Side-chain swaps in a nanobody modelled against a 3-keto-disaccharide hydrolase domain-containing protein

The target was a 3-keto-disaccharide hydrolase domain-containing protein from Bacteroidota.

Target sequence: MKKSILSLSVLGLLASACGSAEKGDTEKESVQEEVAVKTETASQEEWTPLFNGQNLDGWTSYNKETVGPAWKVEDGVLYLDASNKENWQVNGGGDIVTDKVYGNFHLKLDWKISENGNSGIIFLVQELDKYKHSWNTGPEYQLLDNDGHPDGKIEKHRTGDLYDLIKATEEAENPVGEWNTSEIIVNQGKLTFKLNGVTTVETTLWNDSWNELIANSKFKNTEGFGQYQEGKIALQDHGNNVWFKNIMIKEL

Starting nanobody, numbered sequentially along the chain: QVQLQESGGGLVQAGGSLRLSCAASGSTFVINNMGWYRQAPGKEREFVATISRDGSTVYADSVKGRFTISRDNAKNTVYLQMNSLKPEDTAVYYCAVEASEDEDHPRGYYYWGQGTQVTVSS

Co-folded model of the target and the binder:
Amino acid sequence: MKKSILSLSVLGLLASACGSAEKGDTEKESVQEEVAVKTETASQEEWTPLFNGQNLDGWTSYNKETVGPAWKVEDGVLYLDASNKENWQVNGGGDIVTDKVYGNFHLKLDWKISENGNSGIIFLVQELDKYKHSWNTGPEYQLLDNDGHPDGKIEKHRTGDLYDLIKATEEAENPVGEWNTSEIIVNQGKLTFKLNGVTTVETTLWNDSWNELIANSKFKNTEGFGQYQEGKIALQDHGNNVWFKNIMIKEL
Amino acid sequence: QVQLQESGGGLVQAGGSLRLSCAASGSTFVINNMGWYRQAPGKEREFVATISRDGSTVYADSVKGRFTISRDNAKNTVYLQMNSLKPEDTAVYYCAVEASEDEDHPRGYYYWGQGTQVTVSS
């Protein structure tokens, strides 16, 4: 036992030993530090893949039992093939969503997008019949060709923004068609976005300020938006080619 | 389904003016943002101007003071008044609009027109 090496920053809660001690001294000695260590250790899981690099196991189309055929996997890359459209909508597309629900988490993924492309990473998503779309409940990390797409001229609609709520503090995107790394961190009501290692958004969820942001946004009349403290992760179909890889999550 | 029809292009002498129109048609949709882009031969498509539903506008630096974007929400039509035209303004002009089924669906899709040619002779 050990955890002994995992001597984290633990507060003077050191254990006191109790008499069942023959090896038991060792066993008893772990009490107080082990409690503090266990508490911290319990909140730090390993990175696990949300995308296995081979198929779409663990994902379904929003409110469906299968994944739309426009989402494809090739050479470890998950992508939306938006080449086949009808009325500007991708045939066989739609948002895809994880099977698992996450509360406190650190999501990290790589992405790239086509010229003029629009997509997003939507989190804390509820899959309930009354919510027709993932964005009814889930806030969005915007993915966009800022120069080519019309939303690039709208404040709070650009890459790295918390869509329509908070603009990124700086622009850190790579040129369109090149890979970017994005991170979303939700931990006990604190939200952080990163783009290519640069923090773009920091805010506190579920307080009066959060509700004021929503009330001043396009989501002001969207029942349930931004109100859930756990939910699924979704990747958005907004009608353009987008590629993802190295999709990893750590529960916090 | 949203269909877009641009009109108003043509050939004009440098220093002249043109007014482009783009009418959005179809049923049961709300038009949010509207804008104009242009593409000259051999060049990338570039932004010209946008106008939000509340009338807020953004212009590319190259057209500020010469071009004016406006919209008629009752007709779902966006206009681009282009004054003091230069040969460098020669391009195919495309309108782009963000449309959604109604105000309860804040995430709309962008639709593009077929384009209208503007040619400015020196």

All structures and binding effects described here were computed, and none was measured.

Binding of the target by the starting nanobody after E98Q/G108I was predicted to deteriorate sharply. In CDR3, E98 had formed a salt bridge with target K218, although it also lay near the like-charged target D151, and the G108 backbone had hydrogen-bonded to target H238. The mutant could not be placed reliably on the target. Either the lost charge or the branched side chain replacing glycine could have been responsible.

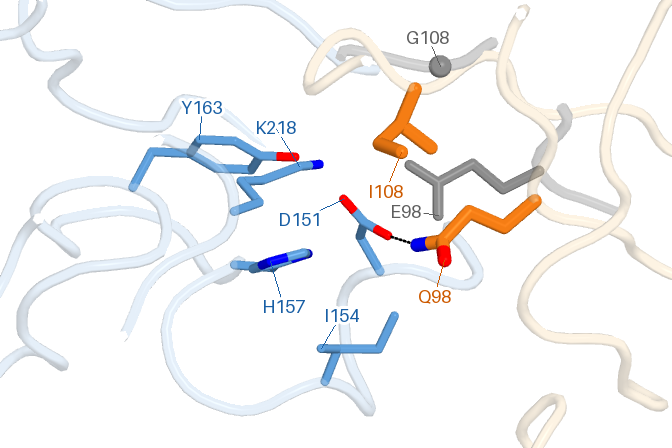
E98Q/G108I near target D151, Y163 and K218, with old side chains in gray, new ones in orange and target residues in blue. Each close-up shows one of several predicted models, with close polar atoms joined by dashes; the text counts only contacts that most of the models share.

The G108P/Y109V mutant looked like a large step backward in predicted binding. G108 and its CDR3 neighbor Y109 had both engaged target H238, and no dependable binding mode emerged without them. Proline restricts the backbone and lacks an amide hydrogen, while valine has little of tyrosine's reach, so either might have disturbed this stretch.

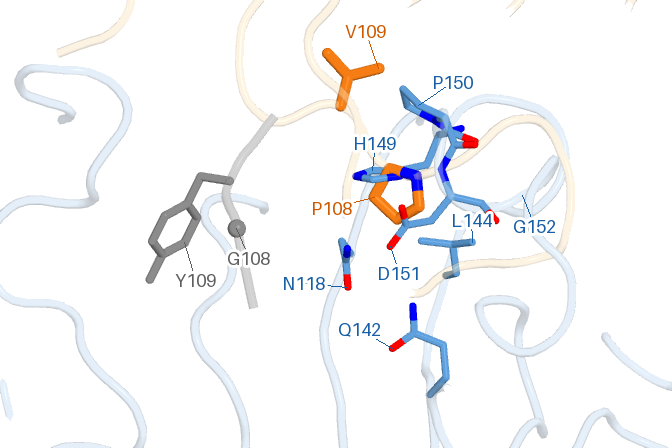
G108P/Y109V overlaid on the earlier design's pose, near target N118, Q142, H149 and D151.

The Y109F/Y110H variant's modelled engagement with the target faded, and its position became uncertain. Y110 in CDR3 had rested against target H149, P150 and D151 and hydrogen-bonded to D151. Both swaps kept an aromatic ring, suggesting that a hydroxyl or the exact ring size mattered at one position or both.

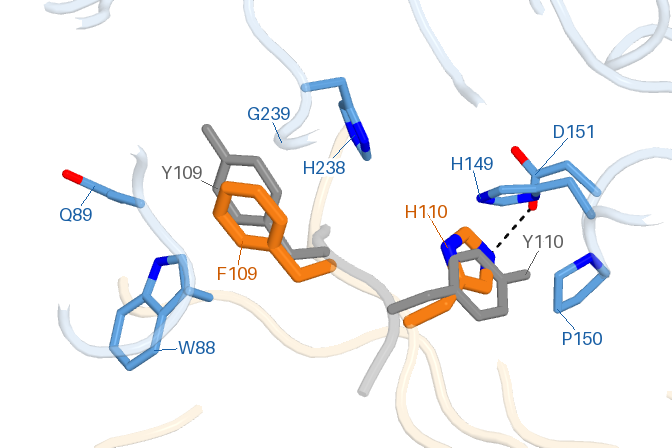
Y109F/Y110H with target H149, P150, D151 and H238.

For N32D/P106Y, the predicted effect on binding was favorable. N32 in CDR1 had made no lasting contact, whereas D32 formed a salt bridge with target K218. P106 in CDR3 had lain against target W135, K218 and F219; of these, tyrosine kept only K218, including the backbone hydrogen bond. A hydrogen bond from framework R45 to target N116 also disappeared. The new charge pair was a plausible source of the gain, although neither swap was tested alone. This mutant became the current lead.

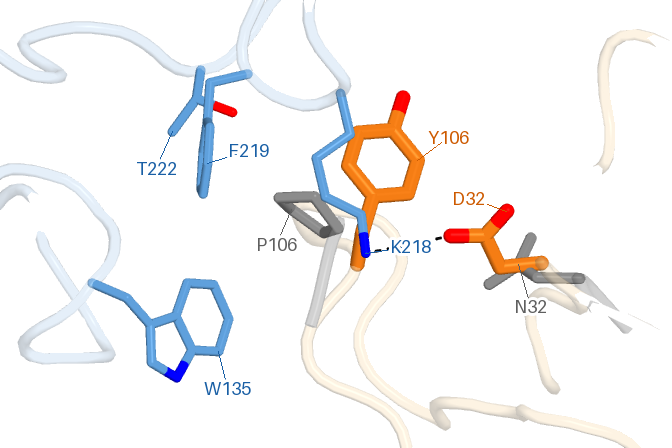
N32D/P106Y with target W135, K218 and F219.

With Y106M/Y109V introduced into that lead, much looser binding was predicted. Y106 had held target K218, and Y109 had spread across target W88, Q89, H238 and G239. Replacing both rings with aliphatic side chains left no trustworthy model of the complex. Y109V had also been part of an earlier large loss, but again its share could not be separated.

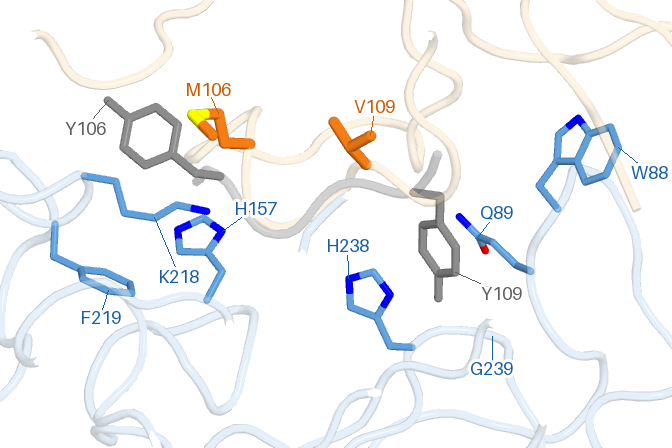
Y106M/Y109V with target W88, Q89, K218 and H238.

Binding after D32H/H105S was predicted to deteriorate. H32 made no stable contact in place of the salt bridge to target K218. In CDR3, H105 had touched target W135 and F219, but the shorter serine reached only W135, and binder D102 lost a hydrogen bond to target H133. The result was consistent with a useful charge at 32, a useful ring at 105, or both.

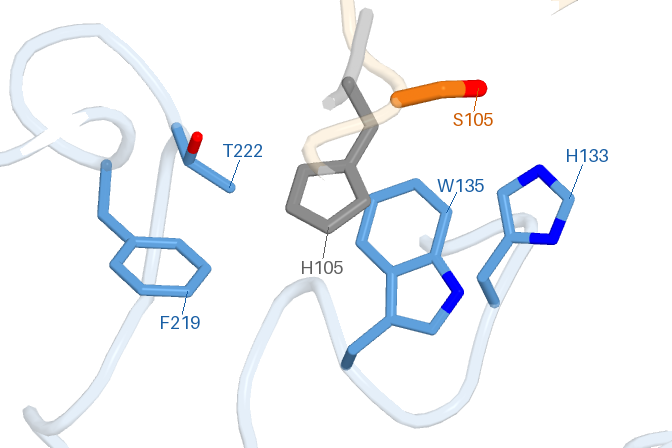
H105S with target H133, W135 and F219.

The Y106L/G108D mutant looked, by prediction, like a major step backward. These positions had made backbone hydrogen bonds to target K218 and H238, respectively, and the mutant found no convincing placement. Leucine is a reasonable partner for a hydrophobic surface, so suspicion fell more on aspartate, which added bulk and negative charge near the target's acidic D237.

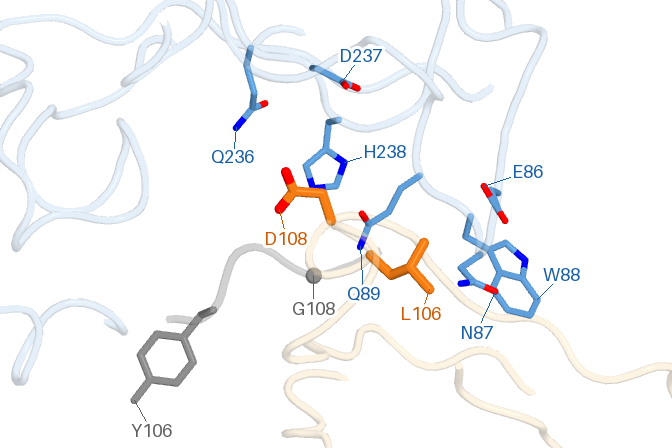
Y106L/G108D overlaid on the earlier design's pose, near target W88, Q236, D237 and H238.

The Y109L/Y110K variant's predicted engagement with the target fell steeply. The tyrosines had covered the target's W88 and H238 on one hand and H149 and P150 on the other, and the complex could not be modelled with confidence once both were gone. Lysine might in principle have paired with target D151, but it could not offer the flat face that tyrosine had presented to P150.

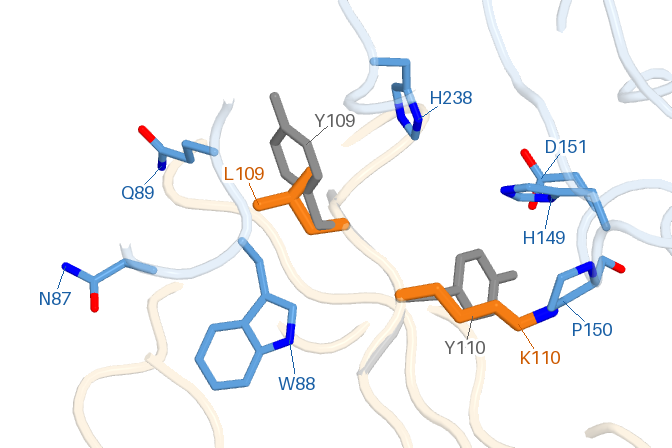
Y109L/Y110K overlaid on the earlier design's pose, near target W88, P150, D151 and H238.

For G108P/Y110N, the computed effect on binding was strongly unfavorable, and the binder's placement was unresolved. Proline again replaced the glycine that bonded to target H238. Asparagine, although able to hydrogen-bond, was probably too short to cover target H149 and P150 while reaching D151 as Y110 had.

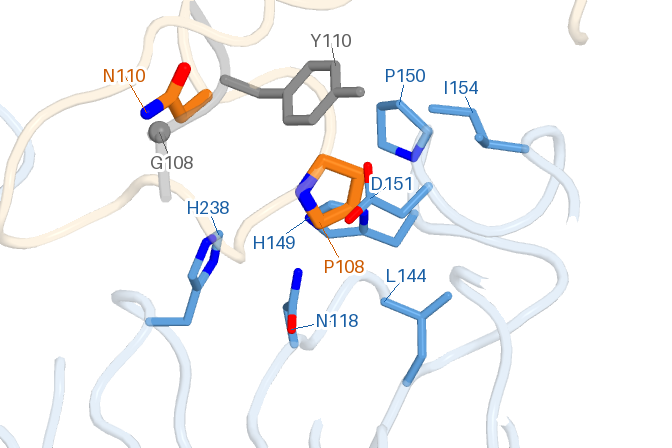
G108P/Y110N overlaid on the earlier design's pose, near target H149, P150, D151 and H238.

With Y106F/Y109N, binding was expected to hold steady. F106 lacked the backbone hydrogen bond to target K218 but lay against target W135, K218, F219 and T222. N109 gave up the tyrosine's contacts with target Q89, H238 and G239, while staying against target W88 and hydrogen-bonding to its backbone. Gains and losses may have cancelled, and a ring at 109 was evidently dispensable in this setting. The current lead was retained.

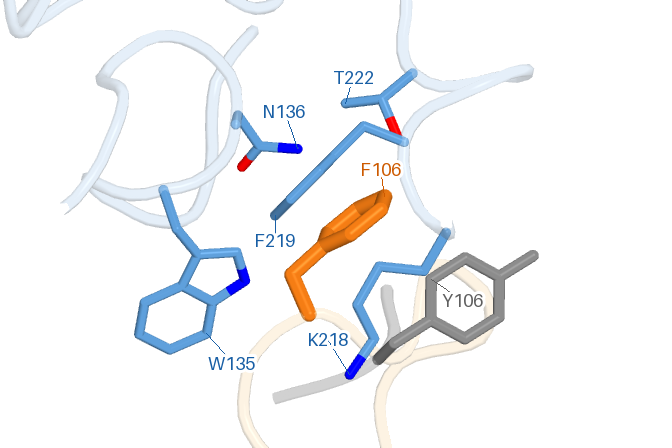
Y106F with target W135, K218, F219 and T222.

Binding after R107S/Y110I was predicted to deteriorate severely, with no reliable arrangement of the two proteins. In the current lead, R107 in CDR3 had extended along target W135, Q236 and H238, a span that serine could hardly fill. Isoleucine at 110 also removed the hydroxyl available to target D151, so either swap could have accounted for the loss.

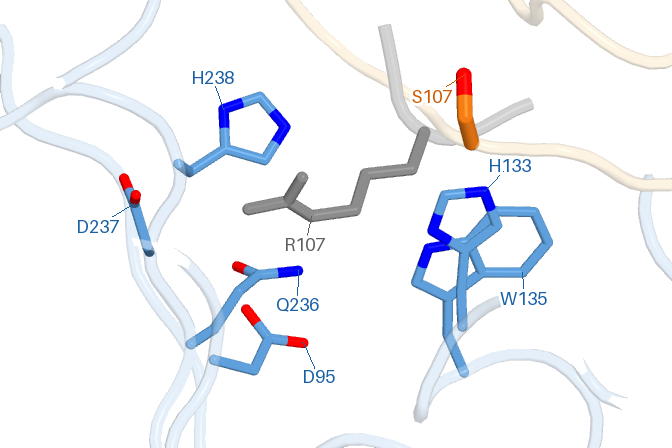
R107S with target W135, Q236, D237 and H238.

The H105E/Y106D mutant looked like a step backward in the models. E105 kept contact with target W135 but lost F219. D106 still touched target K218, yet lost the backbone hydrogen bond and formed no salt bridge. The bond from binder D102 to target H133 was also lost. Adjacent carboxylates probably suited this largely aromatic surface poorly, despite the nearby lysine.

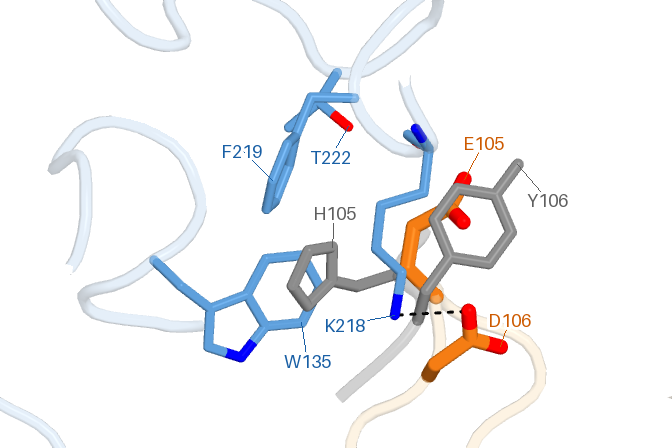
H105E/Y106D with target W135, K218 and F219.

The G108S/Y109R variant's engagement with the target was predicted to remain steady. S108 only grazed target H238, without glycine's backbone hydrogen bond, while R109 traded the tyrosine's broad contacts for a hydrogen bond to the H238 backbone. That bond may have compensated, and serine may have been small enough to fit. The link from binder D102 to target H133 vanished here too, suggesting that it was not essential. The current lead was unchanged.

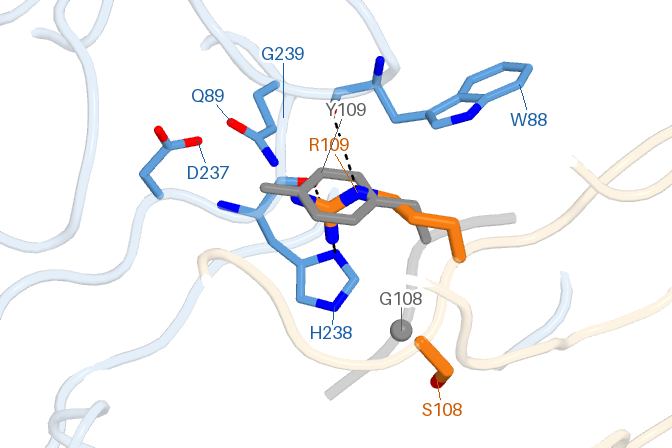
G108S/Y109R with target W88, D237 and H238.

For Y106V/R107H, the predicted effect on binding was strongly favorable. V106 kept the backbone hydrogen bond to target K218 and, unlike tyrosine, also nestled against target W135 and F219. H107 retained target W135 and H238, exchanged Q236 for Y163 and hydrogen-bonded to target E140. Elsewhere, binder E98 regained its salt bridge with target K218 and binder D104 met target W135, while Y109 lost target Q89. The smaller side chains may together have let CDR3 seat more closely. This mutant, which still carried D32, became the current lead.

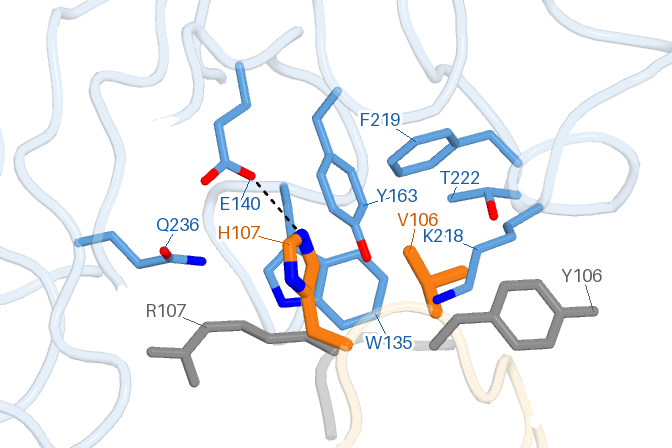
Y106V/R107H with target W135, E140, Y163, K218 and F219.

When G108Y/Y109H was introduced, far looser binding was predicted. The local contacts looked intact: Y108 kept the backbone hydrogen bond to target H238 and added contact with target K218, and H109 still touched target W88 and H238. However, the hydrogen bonds from V106 to target K218 and from H107 to target E140 were lost, as was the contact of D104 with target W135. A large ring at 108 may have displaced the preceding part of the loop.

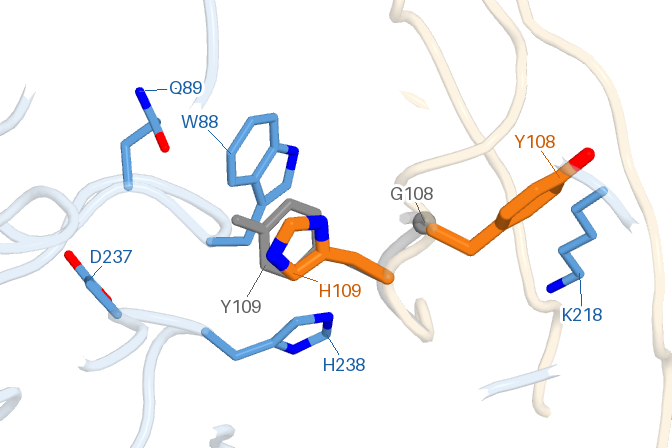
G108Y/Y109H with target W88, K218 and H238.

Binding after D104R/Y111W was predicted to deteriorate greatly. In CDR3, D104 had leaned on target W135, which arginine scarcely reached, whereas W111 touched target W88 as tyrosine had. These modest changes did not explain so large a loss. The reversed charge near target K132, or the larger ring at 111, might have contributed.

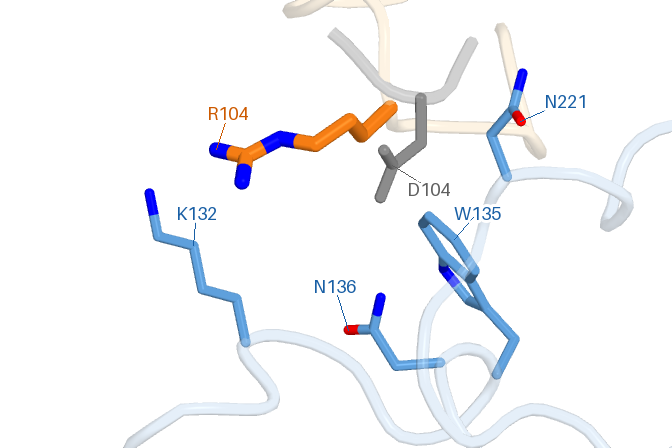
D104R with target K132, W135 and N136.

The S100L/H107K mutant looked like an improvement in predicted binding. Position 100 in CDR3 made no persistent target contact as either serine or leucine. K107 left target W135 but kept Y163 and H238, and turned the hydrogen bond with target E140 into a salt bridge. It also hydrogen-bonded to target N118, Q142 and Q236 and to the backbone of target S119. Binder H105 replaced D104 against target W135, and the E98 salt bridge was lost. A flexible chain tipped with a positive charge appeared well matched to this polar, acidic site, although an indirect contribution from L100 could not be excluded. Both swaps were carried forward.

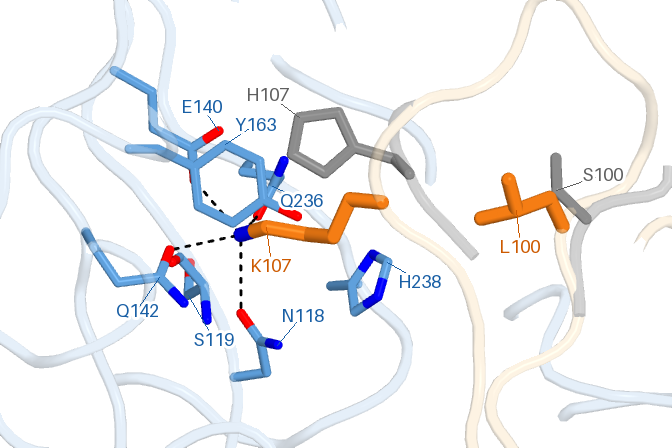
S100L/H107K with target N118, S119, E140, Q142 and Q236.

This last mutant was the best design overall. It differed from the start by N32D/S100L/P106V/R107K, had a confidently modelled interface and was predicted to bind far better.

Final sequence: QVQLQESGGGLVQAGGSLRLSCAASGSTFVIDNMGWYRQAPGKEREFVATISRDGSTVYADSVKGRFTISRDNAKNTVYLQMNSLKPEDTAVYYCAVEALEDEDHVKGYYYWGQGTQVTVSS

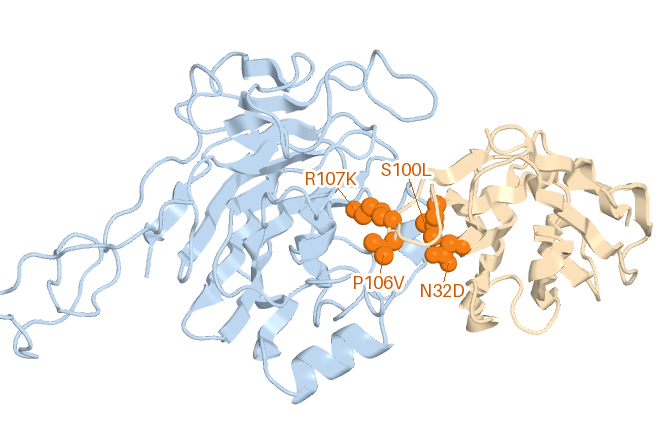
The whole final complex, with the target in pale blue, the binder in pale orange and the side chains that differ from the start as orange spheres.

Overall, the predictions favored an interface carried by binder positions 105 to 111 of CDR3. At 107 they favored lysine, reaching target E140 and the surrounding N118, S119, Q142 and Q236. At 106 the best designs had a compact, hydrophobic valine against target W135 and F219, with its backbone bonded to target K218, which also paired with aspartate at binder position 32. Glycine at 108 bonded to target H238, and tyrosine at 110 covered target H149 and P150 while bonding to D151. H105 lay against target W135, and Y109 and Y111 against target W88. Position 109 also accommodated asparagine or arginine, each of which bonded to the target backbone. The unvaried binder residues N33, Y37, F47 and W112 completed the contact with target P150, K153 and I154.

The predictions disfavored every mutant that replaced Y110, put proline or anything larger than serine at 108, or put valine or leucine at 109. They also went against those with serine at 105 or 107, acidic residues at 105 and 106, histidine at 32, or the pairs E98Q/G108I and D104R/Y111W. Because all swaps were made in pairs, these preferences were inferred from combinations and were less certain for any single residue.